The target was a DUF6970 domain-containing protein from Chitinophagaceae.

Target sequence: MAQTCGKKAQNSLPSCVQDRIEAIKKEPRWNPPATVTEYRYEGRTVYLFSSPCCDQYNELWDSDCKYICAPTGGYTGKGDQKCADFEEKAELVKVVWKDERE

Starting minibinder sequence: QFTQSIYASTEEDDDGIVEIFIEFEEKDNKAYVLIIYEDKNGNYEPVQAKAEVEKLSDKEYLIKFKSRDKDYEAYVEFDGKELKLLKFEKV

In silico complex, binder last:
């Protein structure tokens, strides 16, 4: 059993993910609430960030804090089309953070 | 519902923009832009912008947006199937 349950999940995240979460918390709560989701993609751990509204791009960042692409979101829902195989090949691991304010 | 990405430079090279990706919605006369900066360490930083669209002719449009407190204009041609970038410049 993983010992990460209930103790330091956010401290195990890359610094850029933690910083982005803190920046979101300084804004009014989004509707729908913000999420950060962990995937395995192309042999590595990546993080997908939701956006404040439906036509905005959802950004994908790696565990070394490098921006990769916007695989989803945008007006068409197809993102920036640089990671077109993301929805087919990325393996969902877990939602690592969800904004639960209010 | 058409997209175009380019590798961009402005006349002021210190802006750091290396790419813009434009989604154009003809029927609503709207555009959405994803701007990619490269920082001094070679890392990419995205900025998202909602753009204003001005129709200039039967096929030519001006897309205006703001990123990091600077104003940009993209002139595009849309023939009903493809969106092509004609010019990109800082205002």
């Amino acid at each position: 059993m993983a010992q990460t349950c209930g103790k330091k999940a956010q401290n195990s995240l890359p610094s850029c993910v933690q910083d982005r979460i803190e920046a979101i918390k300084k804004e009014p709560r989004w509707n729908p609430p913000a999420t950060v989701t962990e995937y395995r993609y192309e042999g590595r751990t990546v993080y997908l960030f939701s956006s404040p509204c439906c036509d905005q791009y959802n950004e994908l960042w790696d565990s070394d804090c490098k921006y990769i692409c916007a695989p989803t979101g945008g007006y068409t829902g197809k993102g920036d089309q640089k990671c077109a195989d993301f929805e087919e090949k990325a393996e969902l691991v877990k939602v690592v953070w969800k904004d639960e304010r209010e | 519902q058409f997209t175009q990405s380019i590798y961009a430079s402005t006349e002021e090279d210190d802006d750091g923009i290396v790419e813009i990706f434009i989604e154009f919605e003809e029927k609503d006369n709207k555009a959405y832009v994803l701007i990619i900066y490269e920082d001094k360490n070679g890392n990419y930083e995205p900025v998202q912008a909602k753009a204003e669209v001005e129709k200039l002719s039967d096929k030519e449009y001006l897309i205006k947006f703001k990123s990091r407190d600077k104003d940009y204009e993209a002139y595009v041609e849309f023939d009903g199937k493809e969106l092509k970038l004609l010019k990109f410049e800082k205002v």

All structures and effects on binding below were a prediction model's estimates, presumably reasonable but never measured.

The first variant carried F21S in strand 2 of the binder, where F21 lay against target Y57, G79 and D80. According to the model, the replacement likely diminished binding greatly relative to the starting design, which remained the baseline. No reliable complex emerged, probably because serine was too small and polar to cover the surface the ring had buried.

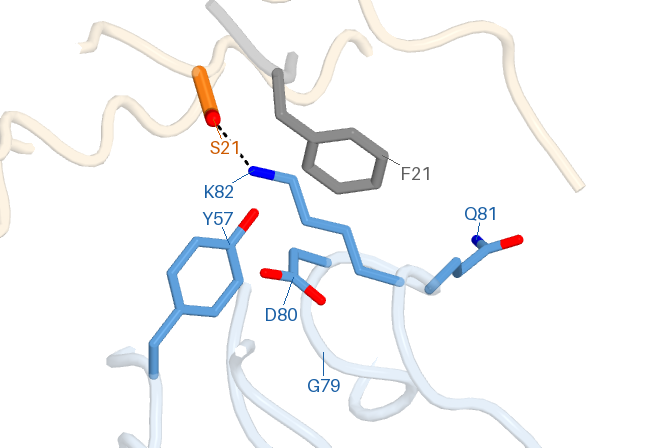
Binder F21S is shown near target Y57, G79 and D80, with the old side chain gray, the new one orange and target residues blue. Here and below, any dashes link polar atoms that lie close in one sampled model; a bond that most other predictions lack is treated as absent in the text.

L34F replaced a strand 3 leucine that touched target Y57 and D80. With it included, the binder was predicted to fall far short of the baseline. The model could not settle on a binding position, suggesting that a rigid ring fitted poorly where leucine had sat.

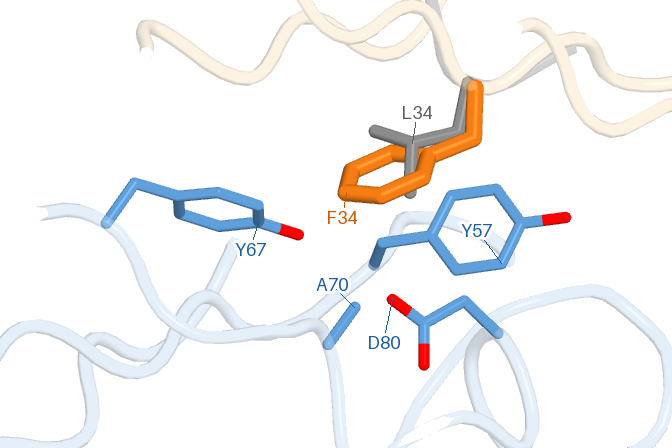
Binder L34F is overlaid on the baseline pose near target Y57, Y67, A70 and D80.

V33I, Y44Q and Q48E came together. V33 had no persistent target contact; in strand 4, Y44 touched target Y67, while Q48 met target Q56 and Y57 and hydrogen-bonded to the latter's backbone. Predicted engagement faded sharply, leaving no dependable pose. A new negative charge near target E59 may have contributed, but the replacements were not separated.

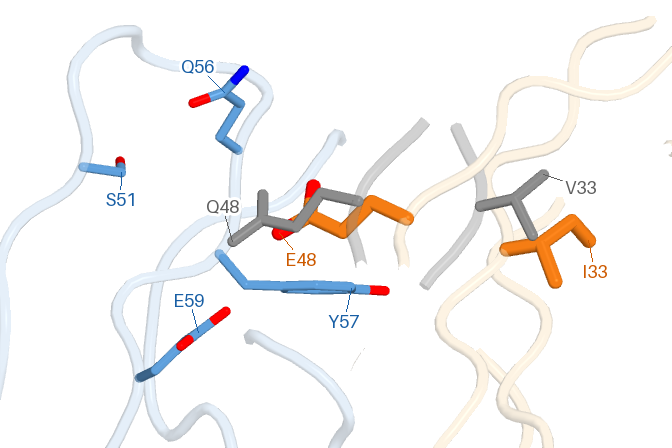
Binder Q48E and V33I appear with target Q56, Y57 and E59.

E19D shortened a strand 2 side chain that formed a salt bridge with target K82. Its computed effect on binding was negative. The bridge survived and binder S5 gained a hydrogen bond to target Q81, but binder E23 lost its bond to the backbone of target T76. Keeping the bridge with a shorter reach may have shifted the binder.

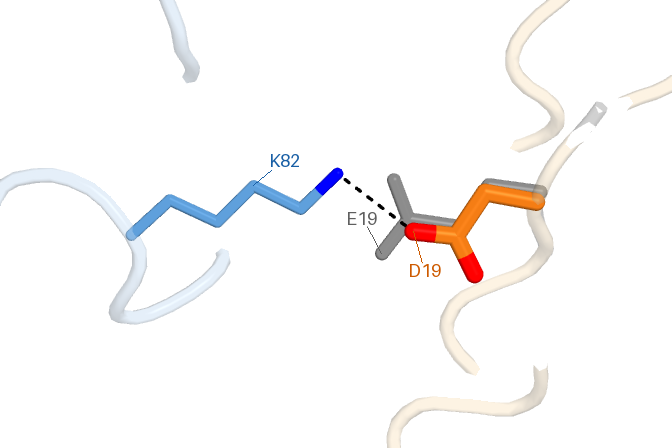
Binder E19D is shown beside target K82.

The E25D variant shortened another strand 2 glutamate, which rested on target Y75 and hydrogen-bonded to it. It was predicted to be the stronger binder and became the baseline. D25 kept the packing without the hydrogen bond, while binder K30 gained a salt bridge to target D55 and contact with target Y75, and binder Y32 reached target Q56. These neighboring gains apparently outweighed the lost bond.

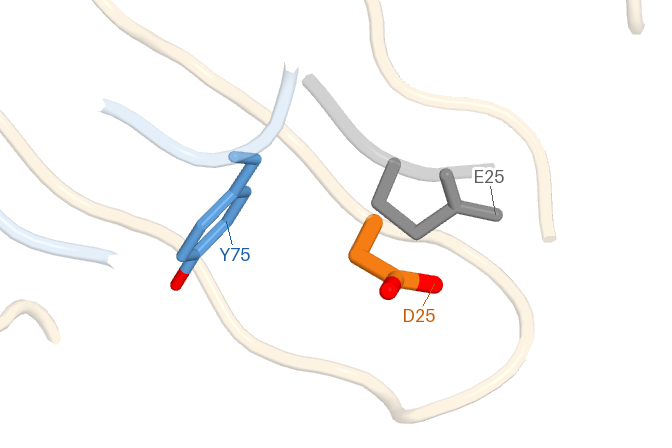
Binder E25D is shown beside target Y75.

I36L altered a strand 3 residue lying against target Y67. Set against the baseline, its modelled binding was superior, and it was carried forward with E25D. L36 still touched that tyrosine, and binder L34 recovered a contact with target D80. Moving the side chain's branch farther from the backbone may have eased local packing.

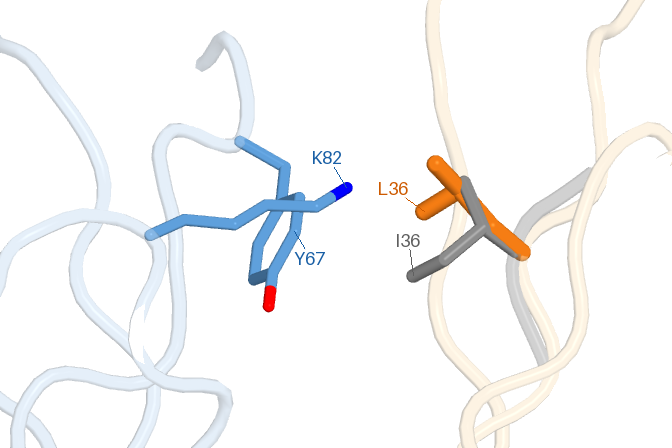
Binder I36L appears with target Y67 and K82.

K90R changed a strand 7 residue with no lasting target contact. The model indicated likely no effect on binding, and the baseline stood. Arginine also stayed clear of the target and preserved the charge, which presumably explained the result.

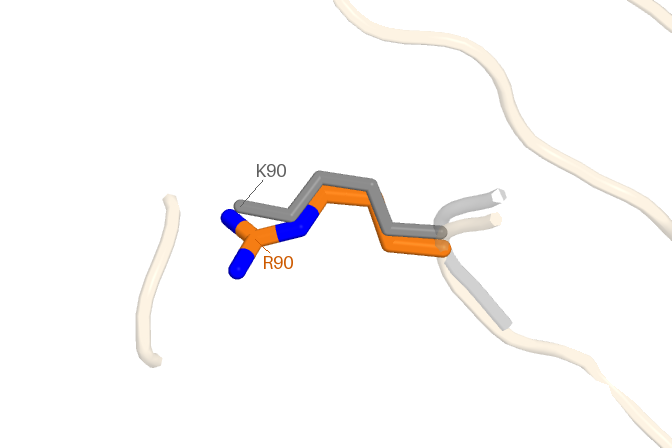
Binder K90R is shown with no target residue close enough to draw.

The next variant combined Y7W, Y32L and Y44K. Y7, in strand 1, had no regular partner; Y32, in strand 3, touched target Q56, Y57 and Y75; and Y44 now only grazed target W61 and Y67. With these replacements, the binder was expected to outbind the baseline, and all three were kept.

W7 lay against target D80 and K82 and hydrogen-bonded to the D80 backbone. L32 fitted among target D55, Y57, G74 and Y75, whereas binder K44 remained marginal and binder E23 stopped packing against target Y57. Tryptophan's larger ring and hydrogen-bond donor plausibly extended the interface, although no single replacement could be credited.

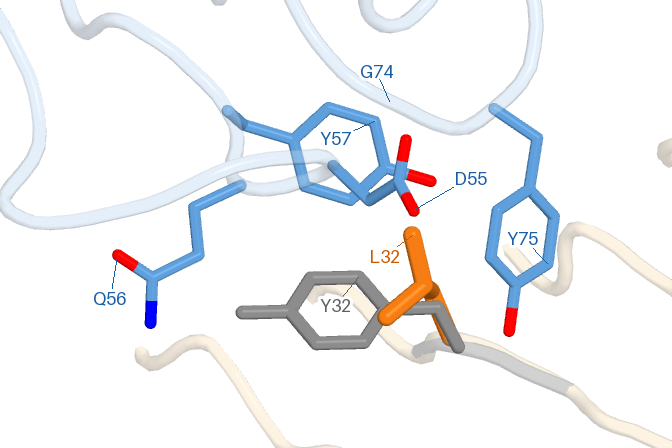
Binder Y32L appears with target D55, Q56, Y57, G74 and Y75.

A31R replaced a strand 3 alanine whose backbone hydrogen-bonded to target Y75. In the model, engagement likely faded. R31 made no stable contact and binder L32 lost target Y75, although binder D25 regained its hydrogen bond to that tyrosine and binder E23 again packed against target Y57. The long side chain may have disturbed the fit around target Y75.

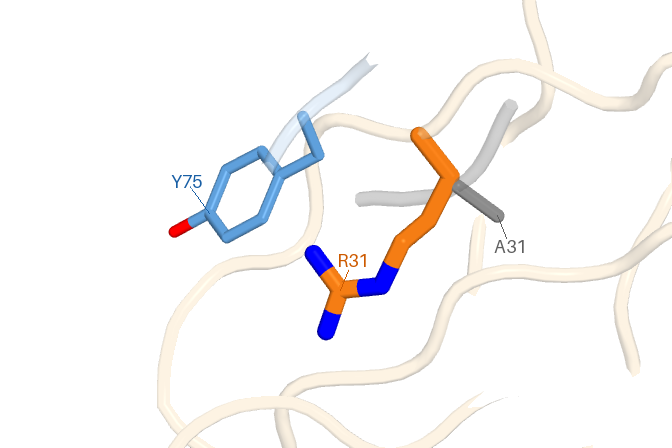
Binder A31R is shown beside target Y75.

A31G, L34P and L36M all fell in strand 3, where A31 bonded to target Y75, L34 touched target Y57 and D80, and L36 touched target Y67. Their joint effect on predicted binding was strongly negative. M36 kept its partner, but G31 only brushed target Y75 and P34 retained just target Y57. Despite some new packing elsewhere, binder T3 lost target Y75 and T76, and binder W7 lost its hydrogen bond. Flexible glycine and proline, which lacks a backbone NH, both suit sheets poorly and may have distorted the strand.

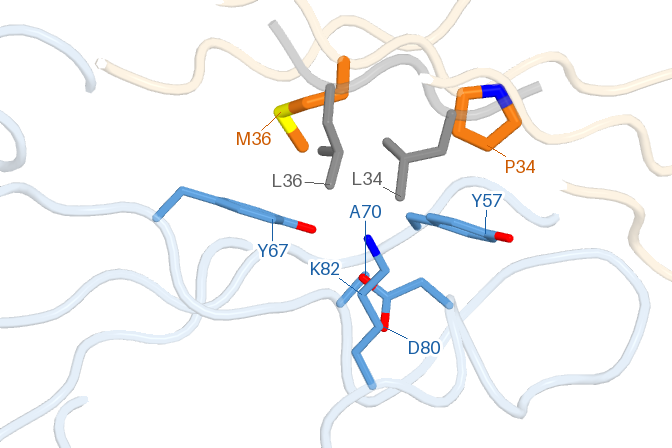
Binder L34P and L36M appear with target Y57, Y67 and D80.

Another variant joined L32A, L34F and Q48M. L32 contacted target D55, Y57, G74 and Y75; L34 met target Y57 and D80; and Q48 hydrogen-bonded to target E59 and the Y57 backbone. This was predicted to be much the weaker binder. A32 kept only target Y75, M48 packed without hydrogen bonds, and binder E23 lost its bond to target T76. F34 added target Y67 and A70, but the extra contact apparently did not compensate.

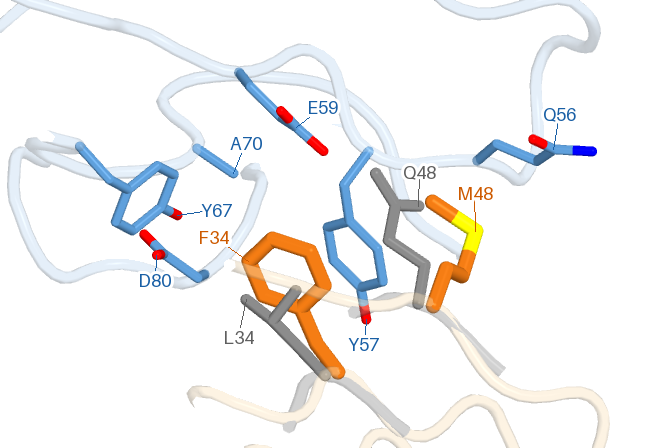
Binder L34F and Q48M appear with target Q56, Y57, E59, Y67 and A70.

E23K, L32Y and K44E were tried together. In strand 2, E23 hydrogen-bonded to target Y57 and the backbone of target Y75 and T76; binder L32 lay against the same tyrosines, and K44 skimmed target W61 and Y67. Computed binding was far inferior to the baseline's, with no trustworthy pose. Lysine cannot accept hydrogen bonds as glutamate does, making E23K a plausible but unproven cause.

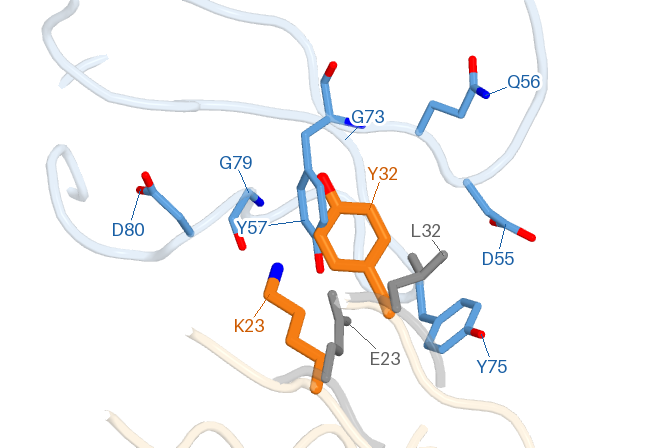
Binder E23K and L32Y are overlaid on the baseline pose near target D55, Y57 and Y75.

V18G, K44Y and P46A followed. V18 had no steady partner and K44 was marginal, while P46, in strand 4, rested against target E59, W61 and Y67. The model suggested greatly diminished binding. Y44 formed a backbone-to-backbone hydrogen bond with target Y67, but A46 touched only that tyrosine. Lost proline packing or a strand loosened by glycine could have been responsible.

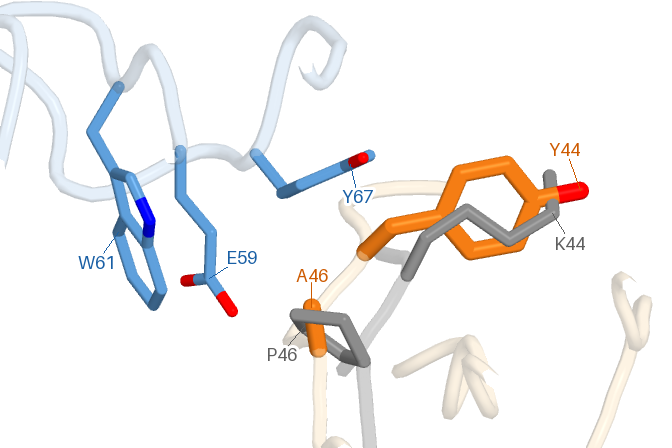
Binder P46A and K44Y appear with target E59, W61 and Y67.

E23F, L34I and Q48E each changed a residue contacting target Y57, with E23 and Q48 also bonding to the target backbone. With this set included, the binder was expected to underperform the baseline severely, and it could not be placed reliably. Disrupting both polar anchors was a likely reason, though individual contributions remained unknown.

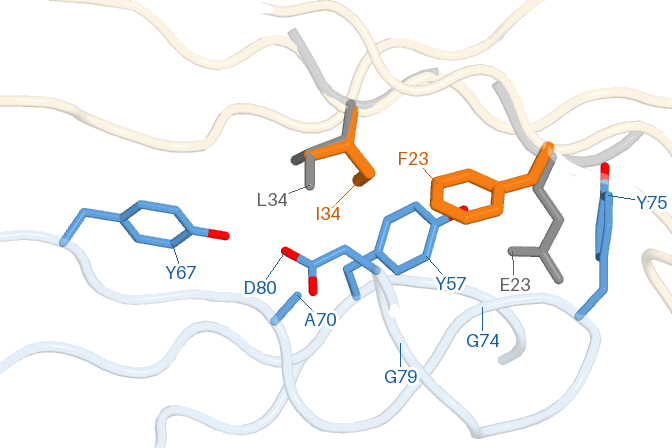
Binder E23F and L34I are overlaid on the baseline pose near target Y57, Y67, Y75 and D80.

I6V trimmed a strand 1 residue without consistent target contact. Predicted engagement remained steady, and the replacement was not kept. Valine likewise found no partner and probably suited the strand about as well as isoleucine.

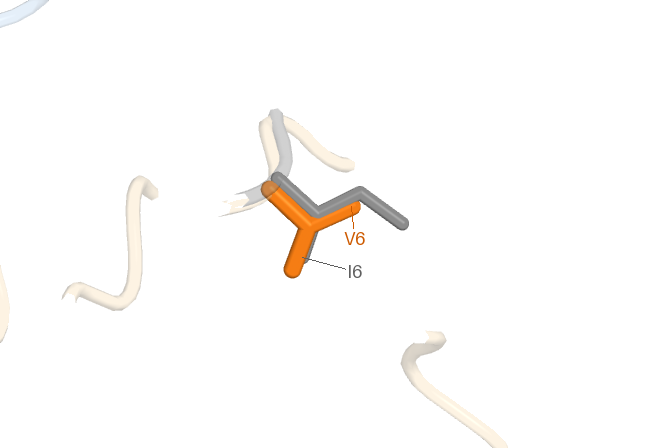
Binder I6V is shown with no target residue close enough to draw.

K90R was tried again on the current baseline, where K90 still lay outside the interface. Its computed effect was neutral, and lysine stayed. As before, arginine formed no lasting target contact.

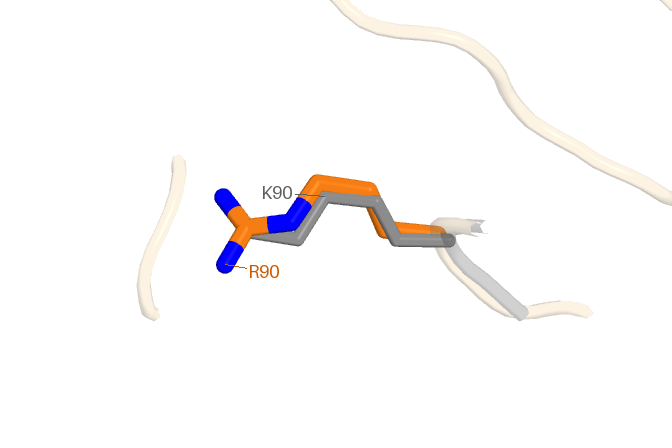
Binder K90R appears without any nearby target residue.

The Q48L variant replaced only the glutamine that lay against target Y57 and hydrogen-bonded to its backbone and to target E59. It was modelled as by far the weaker binder, with no convincing complex. Leucine offers similar bulk without an amide, so the position probably depended on those hydrogen bonds.

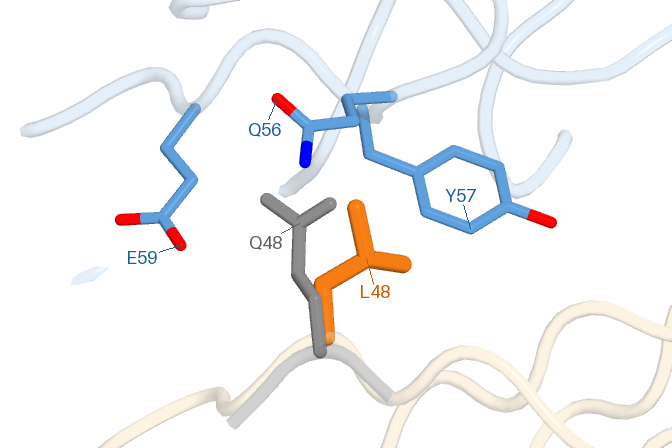
Binder Q48L is overlaid on the baseline pose near target Q56, Y57 and E59.

T3K, E19K and L34Q were combined. T3 touched target Y75 and T76, E19 paired with target K82, and L34 met target Y57 and D80. Against the baseline, predicted binding was far inferior, and the pose was unresolved. Repulsion between binder K19 and target K82, or a polar group at binder position 34, may have contributed.

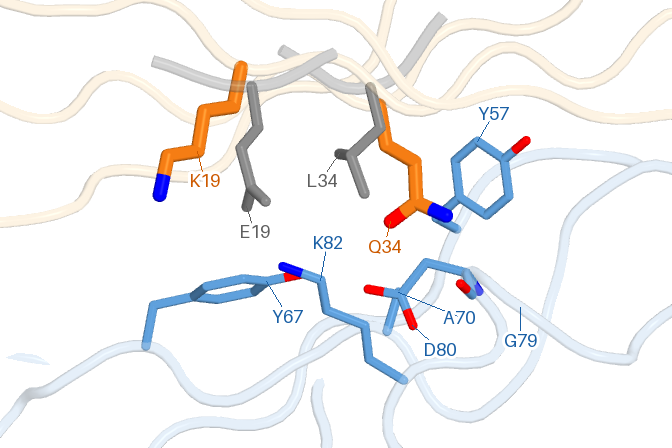
Binder L34Q and E19K are overlaid on the baseline pose near target Y57, D80 and K82.

The best design overall carried Y7W, E25D, Y32L, I36L and Y44K. It was predicted to bind far better than the starting design, through a confidently modelled interface.

Final sequence: QFTQSIWASTEEDDDGIVEIFIEFDEKDNKALVLILYEDKNGNKEPVQAKAEVEKLSDKEYLIKFKSRDKDYEAYVEFDGKELKLLKFEKV

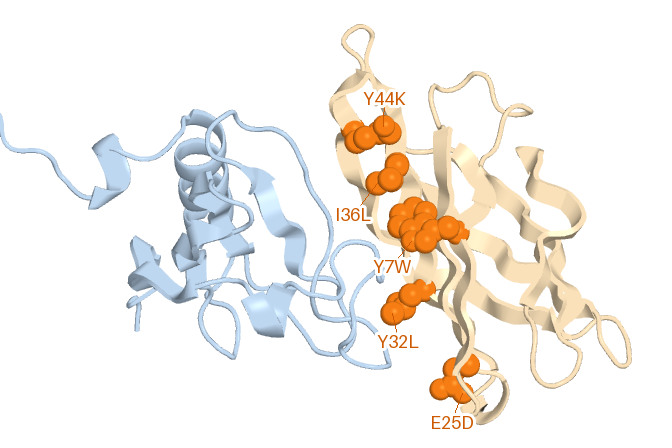
The final complex is shown with the target pale blue, the binder pale orange and side chains that differ from the start as orange spheres.

The predictions favored a binder whose strands covered target Y57, Y67 and Y75 with closely fitted nonpolar side chains: an aromatic ring at binder position 21, leucines at 32, 34 and 36, and proline at 46. Around these, they favored polar anchors of suitable length, with E19 reaching target K82, E23 bonding to the backbone of target Y75 and T76, and Q48 bonding to target Y57 and E59. Short side chains suited binder positions 25 and 31, and tryptophan at 7 extended the interface over target D80 and K82. Support for binder positions 7, 23, 32 and 46 came only from contacts and combined replacements.

The predictions disfavored serine at binder position 21, phenylalanine at 34, a shorter acid at 19, arginine at 31 and loss of the amide at 48. Less directly, they argued against reversing the charge at 19 or 23 and against introducing glycine or proline into strands 2 and 3.